# Side-chain replacements in a nanobody against a Pontibacter polyhydroxyalkanoic acid system protein

A loop phenylalanine stood out in an otherwise largely helical site on the target, a polyhydroxyalkanoic acid system protein from Pontibacter. The sequence used may represent one domain of that protein.

Target sequence: MSKRALYTGVTPEAYNELKSKLQTYGMNLQGNSGRINEKGVNASFNYNPEAKSLEISDLSVGFPASMMISAESLMQRMSEMITKYGGRAEG

The binder was a nanobody (VHH) of 117 residues, numbered sequentially along the chain.

Starting sequence: QVQLQESGGGLVQAGGSLRLSCAASGSVSSSSLMGWYRQAPGKQRELVAVIALENIRYADSVKGRFTISRDNAKNTVYLQMDSLRPEDTAVYYCNAKIEGWLLLEYWGQGTQVTVSS

In silico complex, binder last:
């Protein structure tokens, strides 16, 4: 089962800060949309600067990442980071 | 700011045993995944064994012969290598993945293990 989340209120400035922070963890979010596939972490992202929305979809966690973190826990950490930079999680 | 120091490598005859140690400095006590990889000449680096909390994973080629263990008080991971074969000859590298995001990765300098027939 893949995980999905939508965040609003993510200004372009906040998105750039988020990208910079995630890059220090090796998550390279190039541009406004794309896919991460690193060390067992898979996810798609789509940022709309006009709507100030960030969608994270199809999140899954396999080996080796799965030895440390579940997809649910990783999504929770992503939510905490995004809200720290001003985003709001939507149901 | 993690440093990993391997020890225990050397030359051993086939059928013998060695025990590798990897002492970690810095904040690795909060890290979740440590273990061993090896690289033989002309080959790619490959997984040998990894440990996170109570979870352990071995490469099929070493299962039953190698045992990974961890002493959290000493911030040290061990690899007990029994029934060694010439095919186990390689540089063995300690690896740590920390910070829960899995993307902060540290490597040791490696220790040579040579198994003679």
């Amino acid at each position: 089962m893949s995980k999905r989340a939508l965040y609003t209120g993510v200004t372009p400035e906040a998105y750039n800060e988020l990208k910079s922070k995630l890059q220090t963890y090796g998550m390279n979010l190039q541009g406004n949309s794309g896919r991460i596939n690193e060390k067992g972490v898979n996810a798609s992202f789509n940022y709309n600067p006009e709507a100030k929305s960030l969608e994270i979809s199809d999140l899954s966690v396999g080996f080796p990442a799965s030895m440390m973190i579940s997809a649910e826990s990783l999504m929770q950490r992503m939510s905490e980071m995004i809200t720290k930079y001003g985003g709001r999680a939507e149901g | 700011q993690v440093q990993l120091q391997e020890s225990g490598g050397g030359l051993v005859q086939a059928g013998g045993s060695l025990r590798l140690s990897c002492a970690a400095s810095g904040s690795v006590s909060s890290s979740s995944l440590m273990g061993w990889y090896r690289q033989a000449p002309g080959k790619q680096r490959e997984l040998v064994a990894v440990i996170a909390l109570e979870n352990i994973r071995y490469a099929d080629s070493v299962k039953g012969r190698f045992t990974i263990s961890r002493d959290n008080a000493k911030n040290t991971v061990y690899l007990q290598m029994d029934s060694l074969r010439p095919e186990d000859t390689a540089v063995y590298y300690c690896n740590a993945k920390i910070e829960g995001w899995l993307l902060l990765e540290y490597w040791g300098q490696g220790t040579q293990v040579t198994v003679s027939s």

All structures and binding effects described here were computed, and confirming them would take experiments. Each variant was built on the current lead and compared with it. The first lead was the starting design, which could not be placed reliably on the target.

## K97T

The K97T variant's affinity for the target was estimated to be lower than that of the current lead. The replacement exchanged a long, positively charged side chain in CDR3 for a short, branched, polar one. Neither design had a dependable pose, so contacts could not explain the loss.

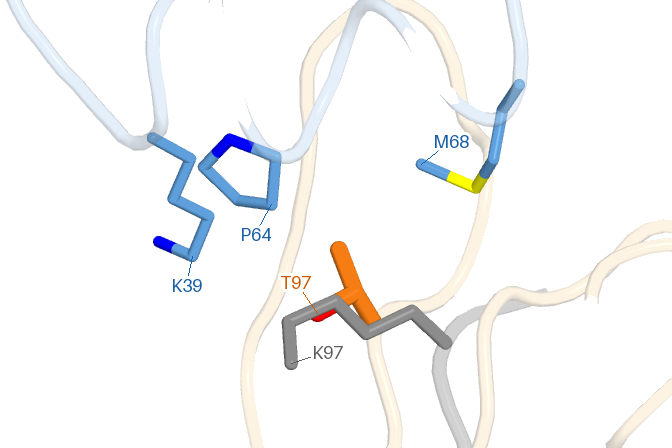
K97T beside target K39, P64 and M68, with the old side chain in gray, the new one in orange and target residues in blue. Dashes in these pictures mark polar contacts in a single prediction; a bond that most other predictions lack is treated as absent in the text.

## I56L/E105L

With I56L/E105L, predicted binding got worse. One replacement moved a side-chain branch in CDR2, and the other removed a negative charge from CDR3. The binding geometry remained uncertain, and the loss could not be assigned to either.

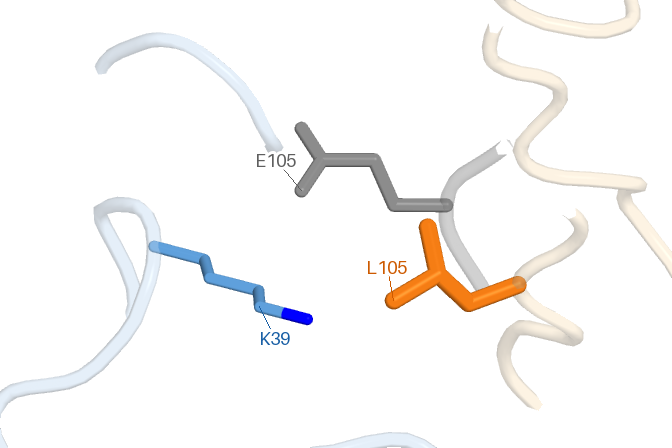
E105L shown with target K39.

## L33F

L33F was flagged in the prediction for a possible affinity loss. It put a rigid aromatic ring in place of a CDR1 leucine. The ring may have been harder to accommodate, although there was no trustworthy pose in which to check this.

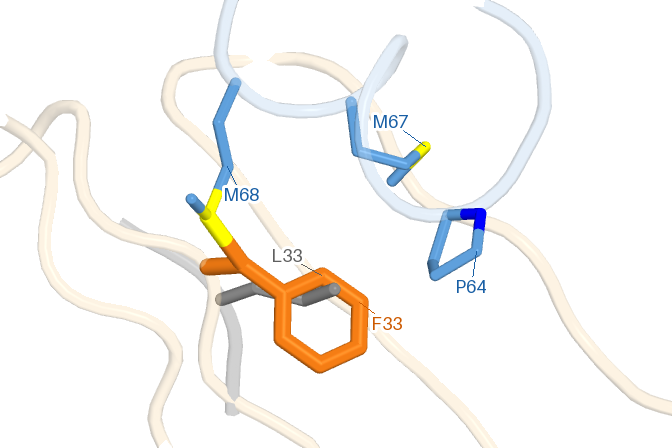
L33F shown with target P64, M67 and M68.

## R57N/L102N

When introduced into this binder, R57N/L102N impaired modelled binding. Small polar amides took over from a charged arginine in CDR2 and a hydrophobic leucine in CDR3. With the interface unresolved and both changed together, the cause remained open.

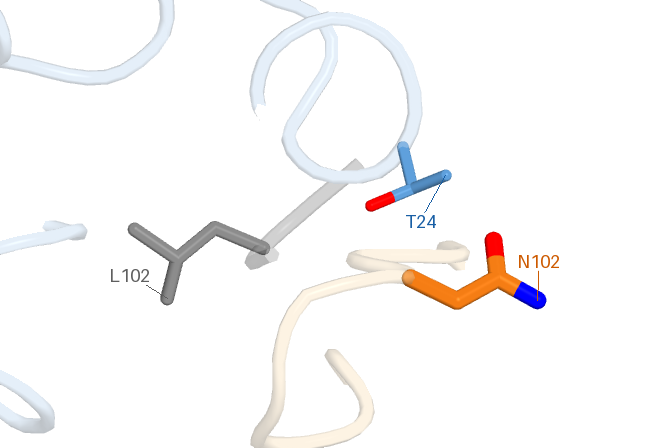
L102N with target T24, the old binder overlaid on the new pose.

## G100D

G100D in the binder left predicted binding essentially as it was. Aspartate added a charge to CDR3 and would normally restrict the backbone more than glycine, but the nanobody still found no well-defined position. The replacement was not kept.

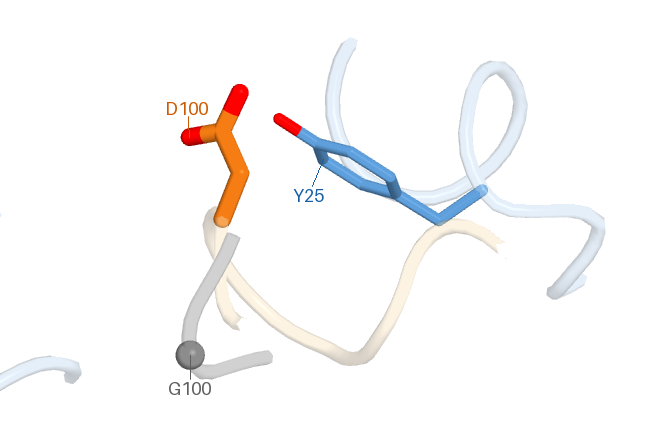
G100D with target Y25, the old binder overlaid on the new pose.

## L33M

The L33M variant's affinity was estimated to be close to that of the current lead. This model was clear enough to read, and it showed the CDR1 methionine lying against target P64, M67 and M68. A flexible nonpolar chain plausibly suited that patch, but it offered no clear advantage, so leucine stayed.

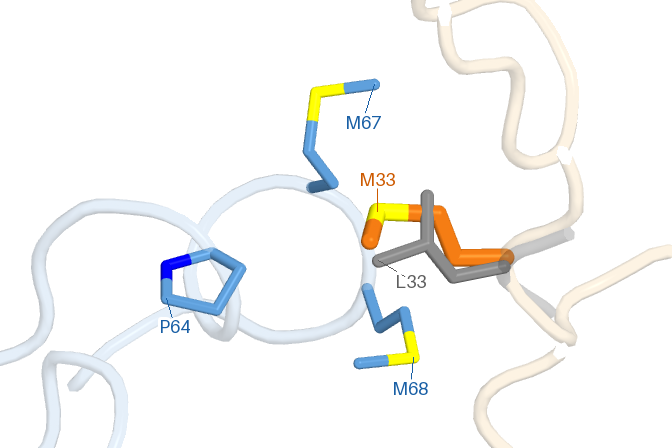
L33M beside target P64, M67 and M68.

## I56D

As for I56D, computed binding stayed about where it was. The variant had an interpretable pose, in which the CDR2 aspartate only grazed target M67. Such a peripheral location may explain why trading a hydrophobic group for a charge mattered so little. Isoleucine was retained.

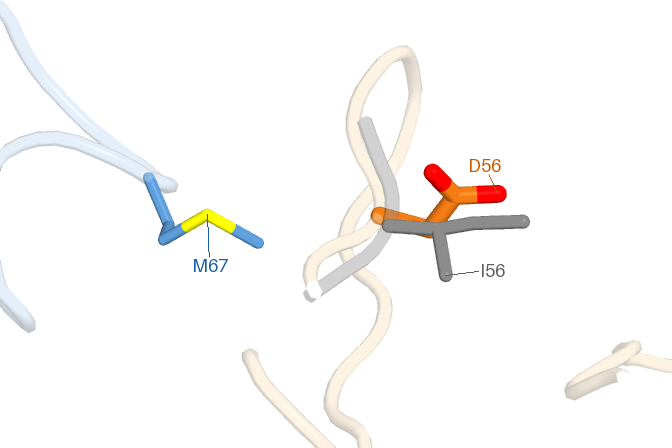
I56D beside target M67.

## L33N

The prediction for L33N pointed to a possible loss of affinity. Neither this variant nor the lead docked convincingly. If binder position 33 faced the proline and methionines seen with L33M, a short polar amide would have been a poor partner for them.

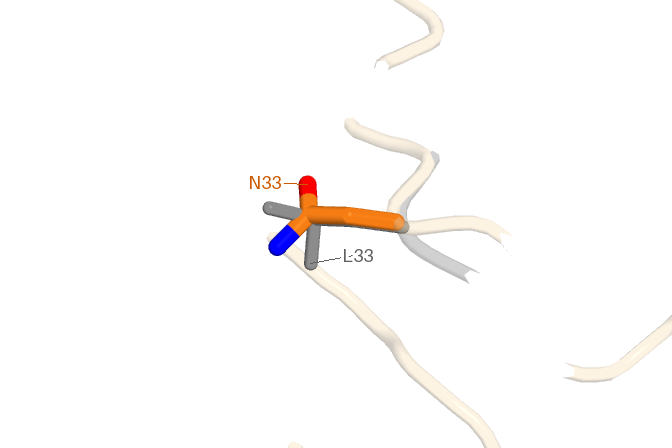
L33N with the old binder overlaid on the new pose and no target residue near enough to draw.

## L33I/L102E

Introducing L33I/L102E impaired predicted binding. Isoleucine kept the CDR1 position nonpolar while branching closer to the backbone, and glutamate put a charge in place of a CDR3 leucine. No reliable contacts were available to tell their effects apart.

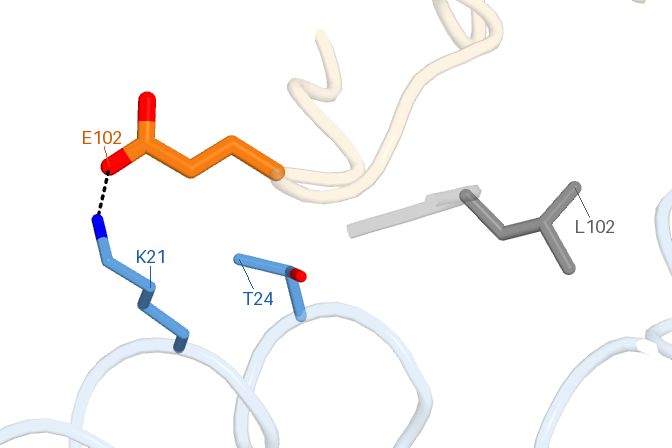
L102E with target K21 and T24, the old binder overlaid on the new pose.

## L33Q

L33Q in the binder weakened modelled binding, and the pose remained unsettled. Glutamine has roughly the reach of the tolerated methionine but ends in a polar amide. The comparison suggested that polarity was a drawback at this position.

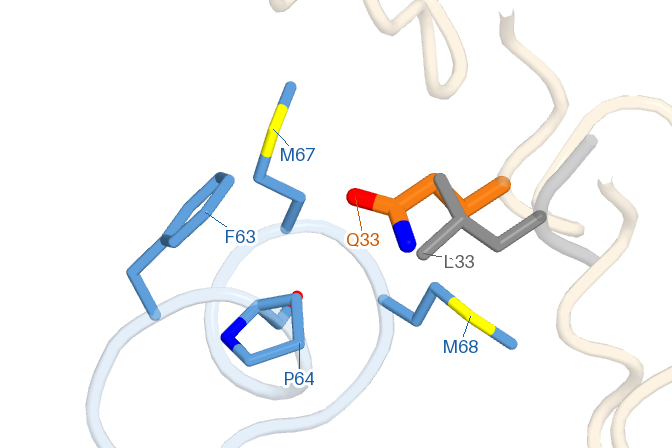
L33Q among target F63, P64, M67 and M68.

## K97L

The K97L variant's affinity was estimated to be higher than that of the current lead. The previously unplaced nanobody now took up a defined pose, with its CDR3 leucine against target K39, P64 and M68. Leucine probably matched these largely nonpolar side chains while avoiding a like charge beside target K39. Removing the charge was evidently insufficient, since threonine had also done that. K97L became the current lead.

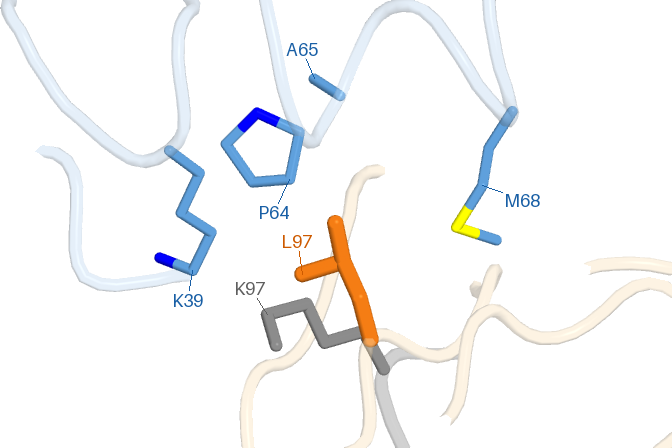
K97L among target K39, P64, A65 and M68.

## L33F/R57S

With L33F/R57S, predicted binding got far worse. In the lead, binder L33 rested on target P64, M67 and M68, and binder R57 lay against target F63, a pairing that suits arginine's flat, charged end. The variant lost its defined pose altogether. L33F had already been unfavorable alone, but the shortening to serine could also have contributed.

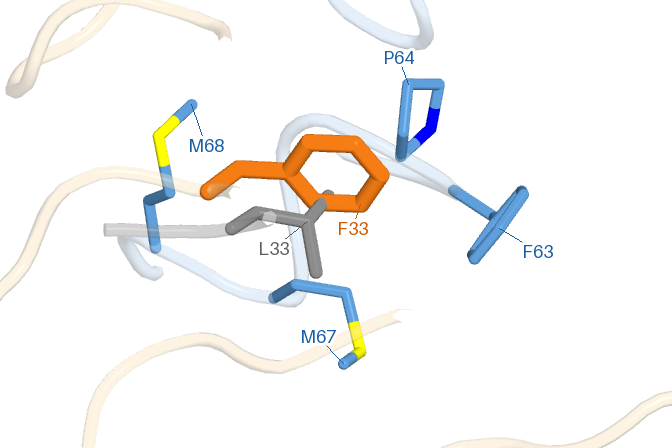
L33F among target F63, P64, M67 and M68.

## L104P

L104P was flagged for a possible drop in computed affinity. Proline kept the leucine's contact with target Y25, but elsewhere in CDR3, binder E99 lost its packing against target R77, and the backbone of binder W101 lost a hydrogen bond to that arginine. Proline's constrained backbone may have reshaped the loop.

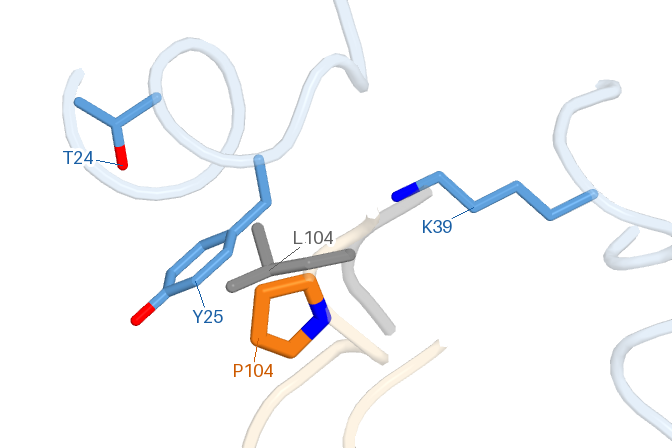
L104P beside target T24, Y25 and K39.

## S31K/S32N

When introduced into the lead, S31K/S32N greatly improved predicted binding. Both CDR1 positions only brushed target M68, before and after, so their own contacts did not explain the gain. Elsewhere, binder W101 gained packing against target R77 and binder L102 reached target L74, while binder L33 lost contact with target P64.

The pair may have acted indirectly, letting CDR3 sit more closely against the target's helices. Neither replacement was tested alone, and both joined K97L in the current lead.

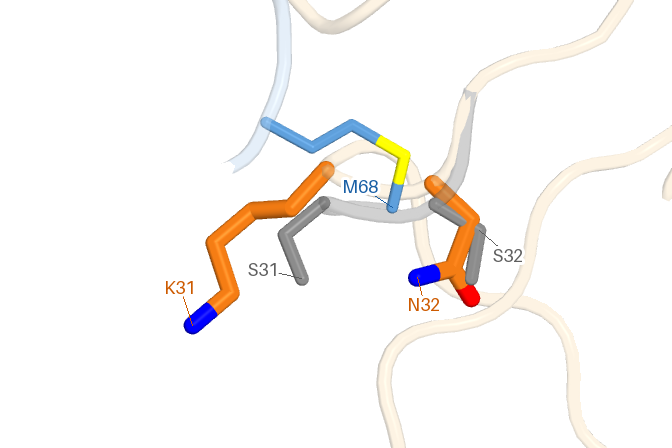
S31K and S32N shown with target M68.

## L102N

L102N in the binder sharply weakened modelled binding. Leucine had touched target Y25, M27 and L74, whereas asparagine kept only Y25. Binder W101 also lost its backbone hydrogen bonds to target Y25 and R77, and binder V50 came away from target M67. New packing by binder L33, N55 and E99 did not compensate. The leucine probably served as a hydrophobic anchor that held the neighboring tryptophan in place.

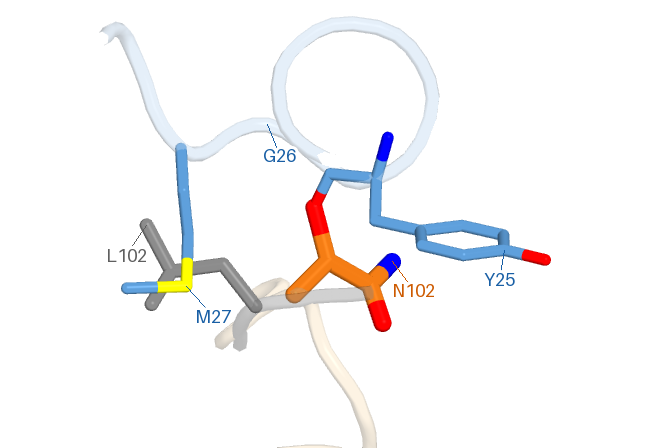
L102N with target Y25, G26 and M27, the old binder overlaid on the new pose.

## E99D/G100F

The E99D/G100F variant's affinity was estimated to be far lower than that of the current lead. Binder E99 had formed a salt bridge with target R77, but the shorter aspartate merely skimmed target Y25. The new phenylalanine leaned on target R77, which glycine had scarcely reached.

Binder W101 lost its packing against target K21 and its backbone hydrogen bonds to target Y25 and R77, despite gains elsewhere around target P64 and M67. Either the shorter acid or the added bulk could have disturbed CDR3.

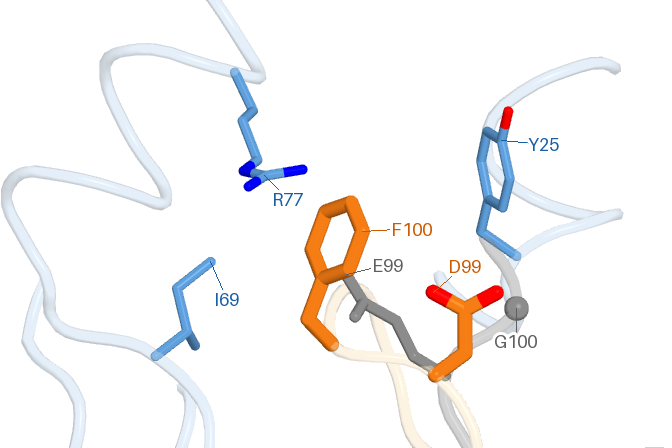
E99D and G100F with target Y25, I69 and R77, the old binder overlaid on the new pose.

## L104Y

In the case of L104Y, predicted binding stayed about level. Tyrosine preserved the packing against target Y25 and added a hydrogen bond to it. That bond may have done little more than repay the cost of taking polar groups out of water. The lead kept its leucine.

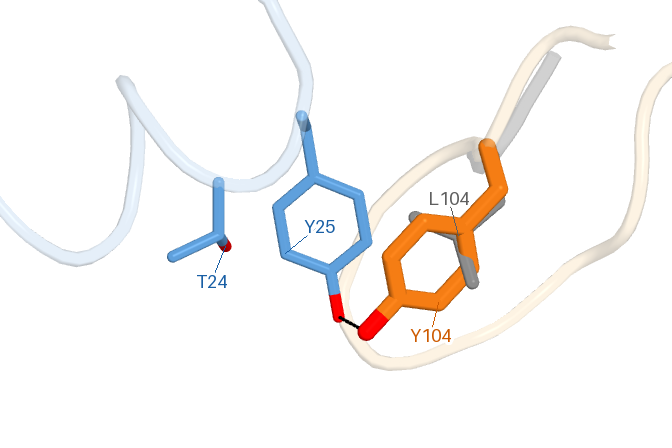
L104Y beside target T24 and Y25.

## A52L

The prediction for A52L pointed to a possible affinity gain. The CDR2 alanine had made glancing contact with target M67, and leucine extended this to target M68, still only lightly. The larger nonpolar side chain may have covered the methionines better, although such faint contacts gave only a partial explanation. A52L was carried into the current lead.

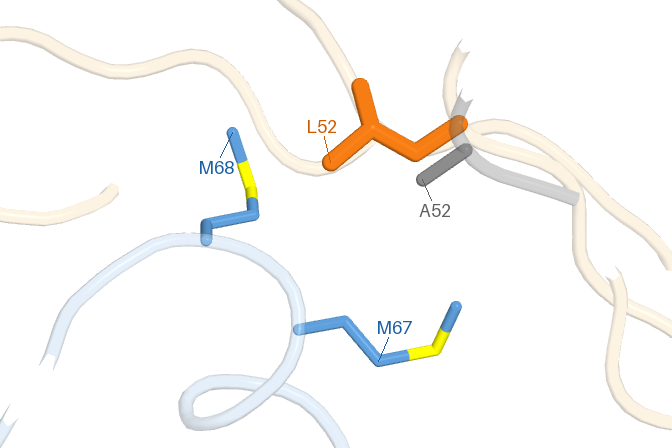
A52L beside target M67 and M68.

## L97Y

When introduced into this binder, L97Y impaired computed binding. Tyrosine retained the contacts with target K39 and P64 but lost target M68. Binder E99 gained packing against target I69, and the backbone of binder L103 formed a hydrogen bond with target K39, without offsetting the loss. The flat ring probably fitted this spot less well than leucine, which was retained.

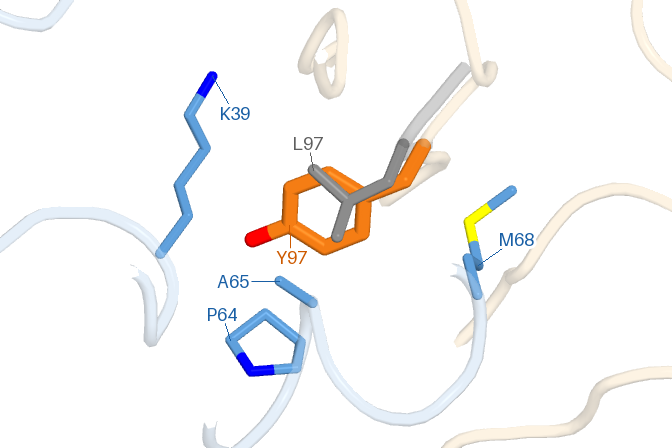
L97Y among target K39, P64, A65 and M68.

## S31K/S32N/A52L/K97L

The best design overall carried S31K/S32N/A52L/K97L. It was predicted to bind far better than the starting nanobody, and its interface was modelled with confidence.

Final sequence: QVQLQESGGGLVQAGGSLRLSCAASGSVSSKNLMGWYRQAPGKQRELVAVILLENIRYADSVKGRFTISRDNAKNTVYLQMDSLRPEDTAVYYCNALIEGWLLLEYWGQGTQVTVSS

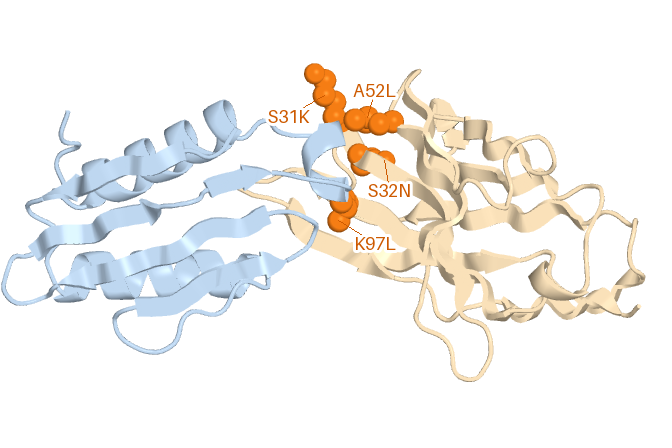
The whole final complex, with the target in pale blue, the binder in pale orange and side chains that differ from the start as orange spheres.

## What the predictions favored on this target

The predictions favored a largely hydrophobic CDR3 laid across the target's helices. Binder W101 sat at its center, against target K21, L22, Y25, R77, M78 and M81, with hydrogen bonds to Y25 and R77. Beside it, the models supported leucine at binder position 102 for target Y25, M27 and L74, and placed binder E99 in a salt bridge with target R77. Binder L103 covered target A65, M68 and I69, and binder E105 lay against target K39. Position 104 accepted leucine or tyrosine against target Y25. Binder W101 and L103 were never replaced, so their importance was inferred from contacts.

Around target P64, M67 and M68, the preference was for medium-sized aliphatic side chains: leucine at binder positions 97 and 52, and leucine or methionine at 33. Binder L47, V50 and R57 met target F63. Binder K31 and N32 were favored as a pair despite having little direct contact.

The replacements disfavored in the binder were phenylalanine or polar amides at 33, threonine or tyrosine at 97, asparagine at 102, proline at 104, and the E99D/G100F pair. Several losses coincided with broken backbone hydrogen bonds from binder W101, so the predictions favored preserving that loop geometry over adding contacts elsewhere.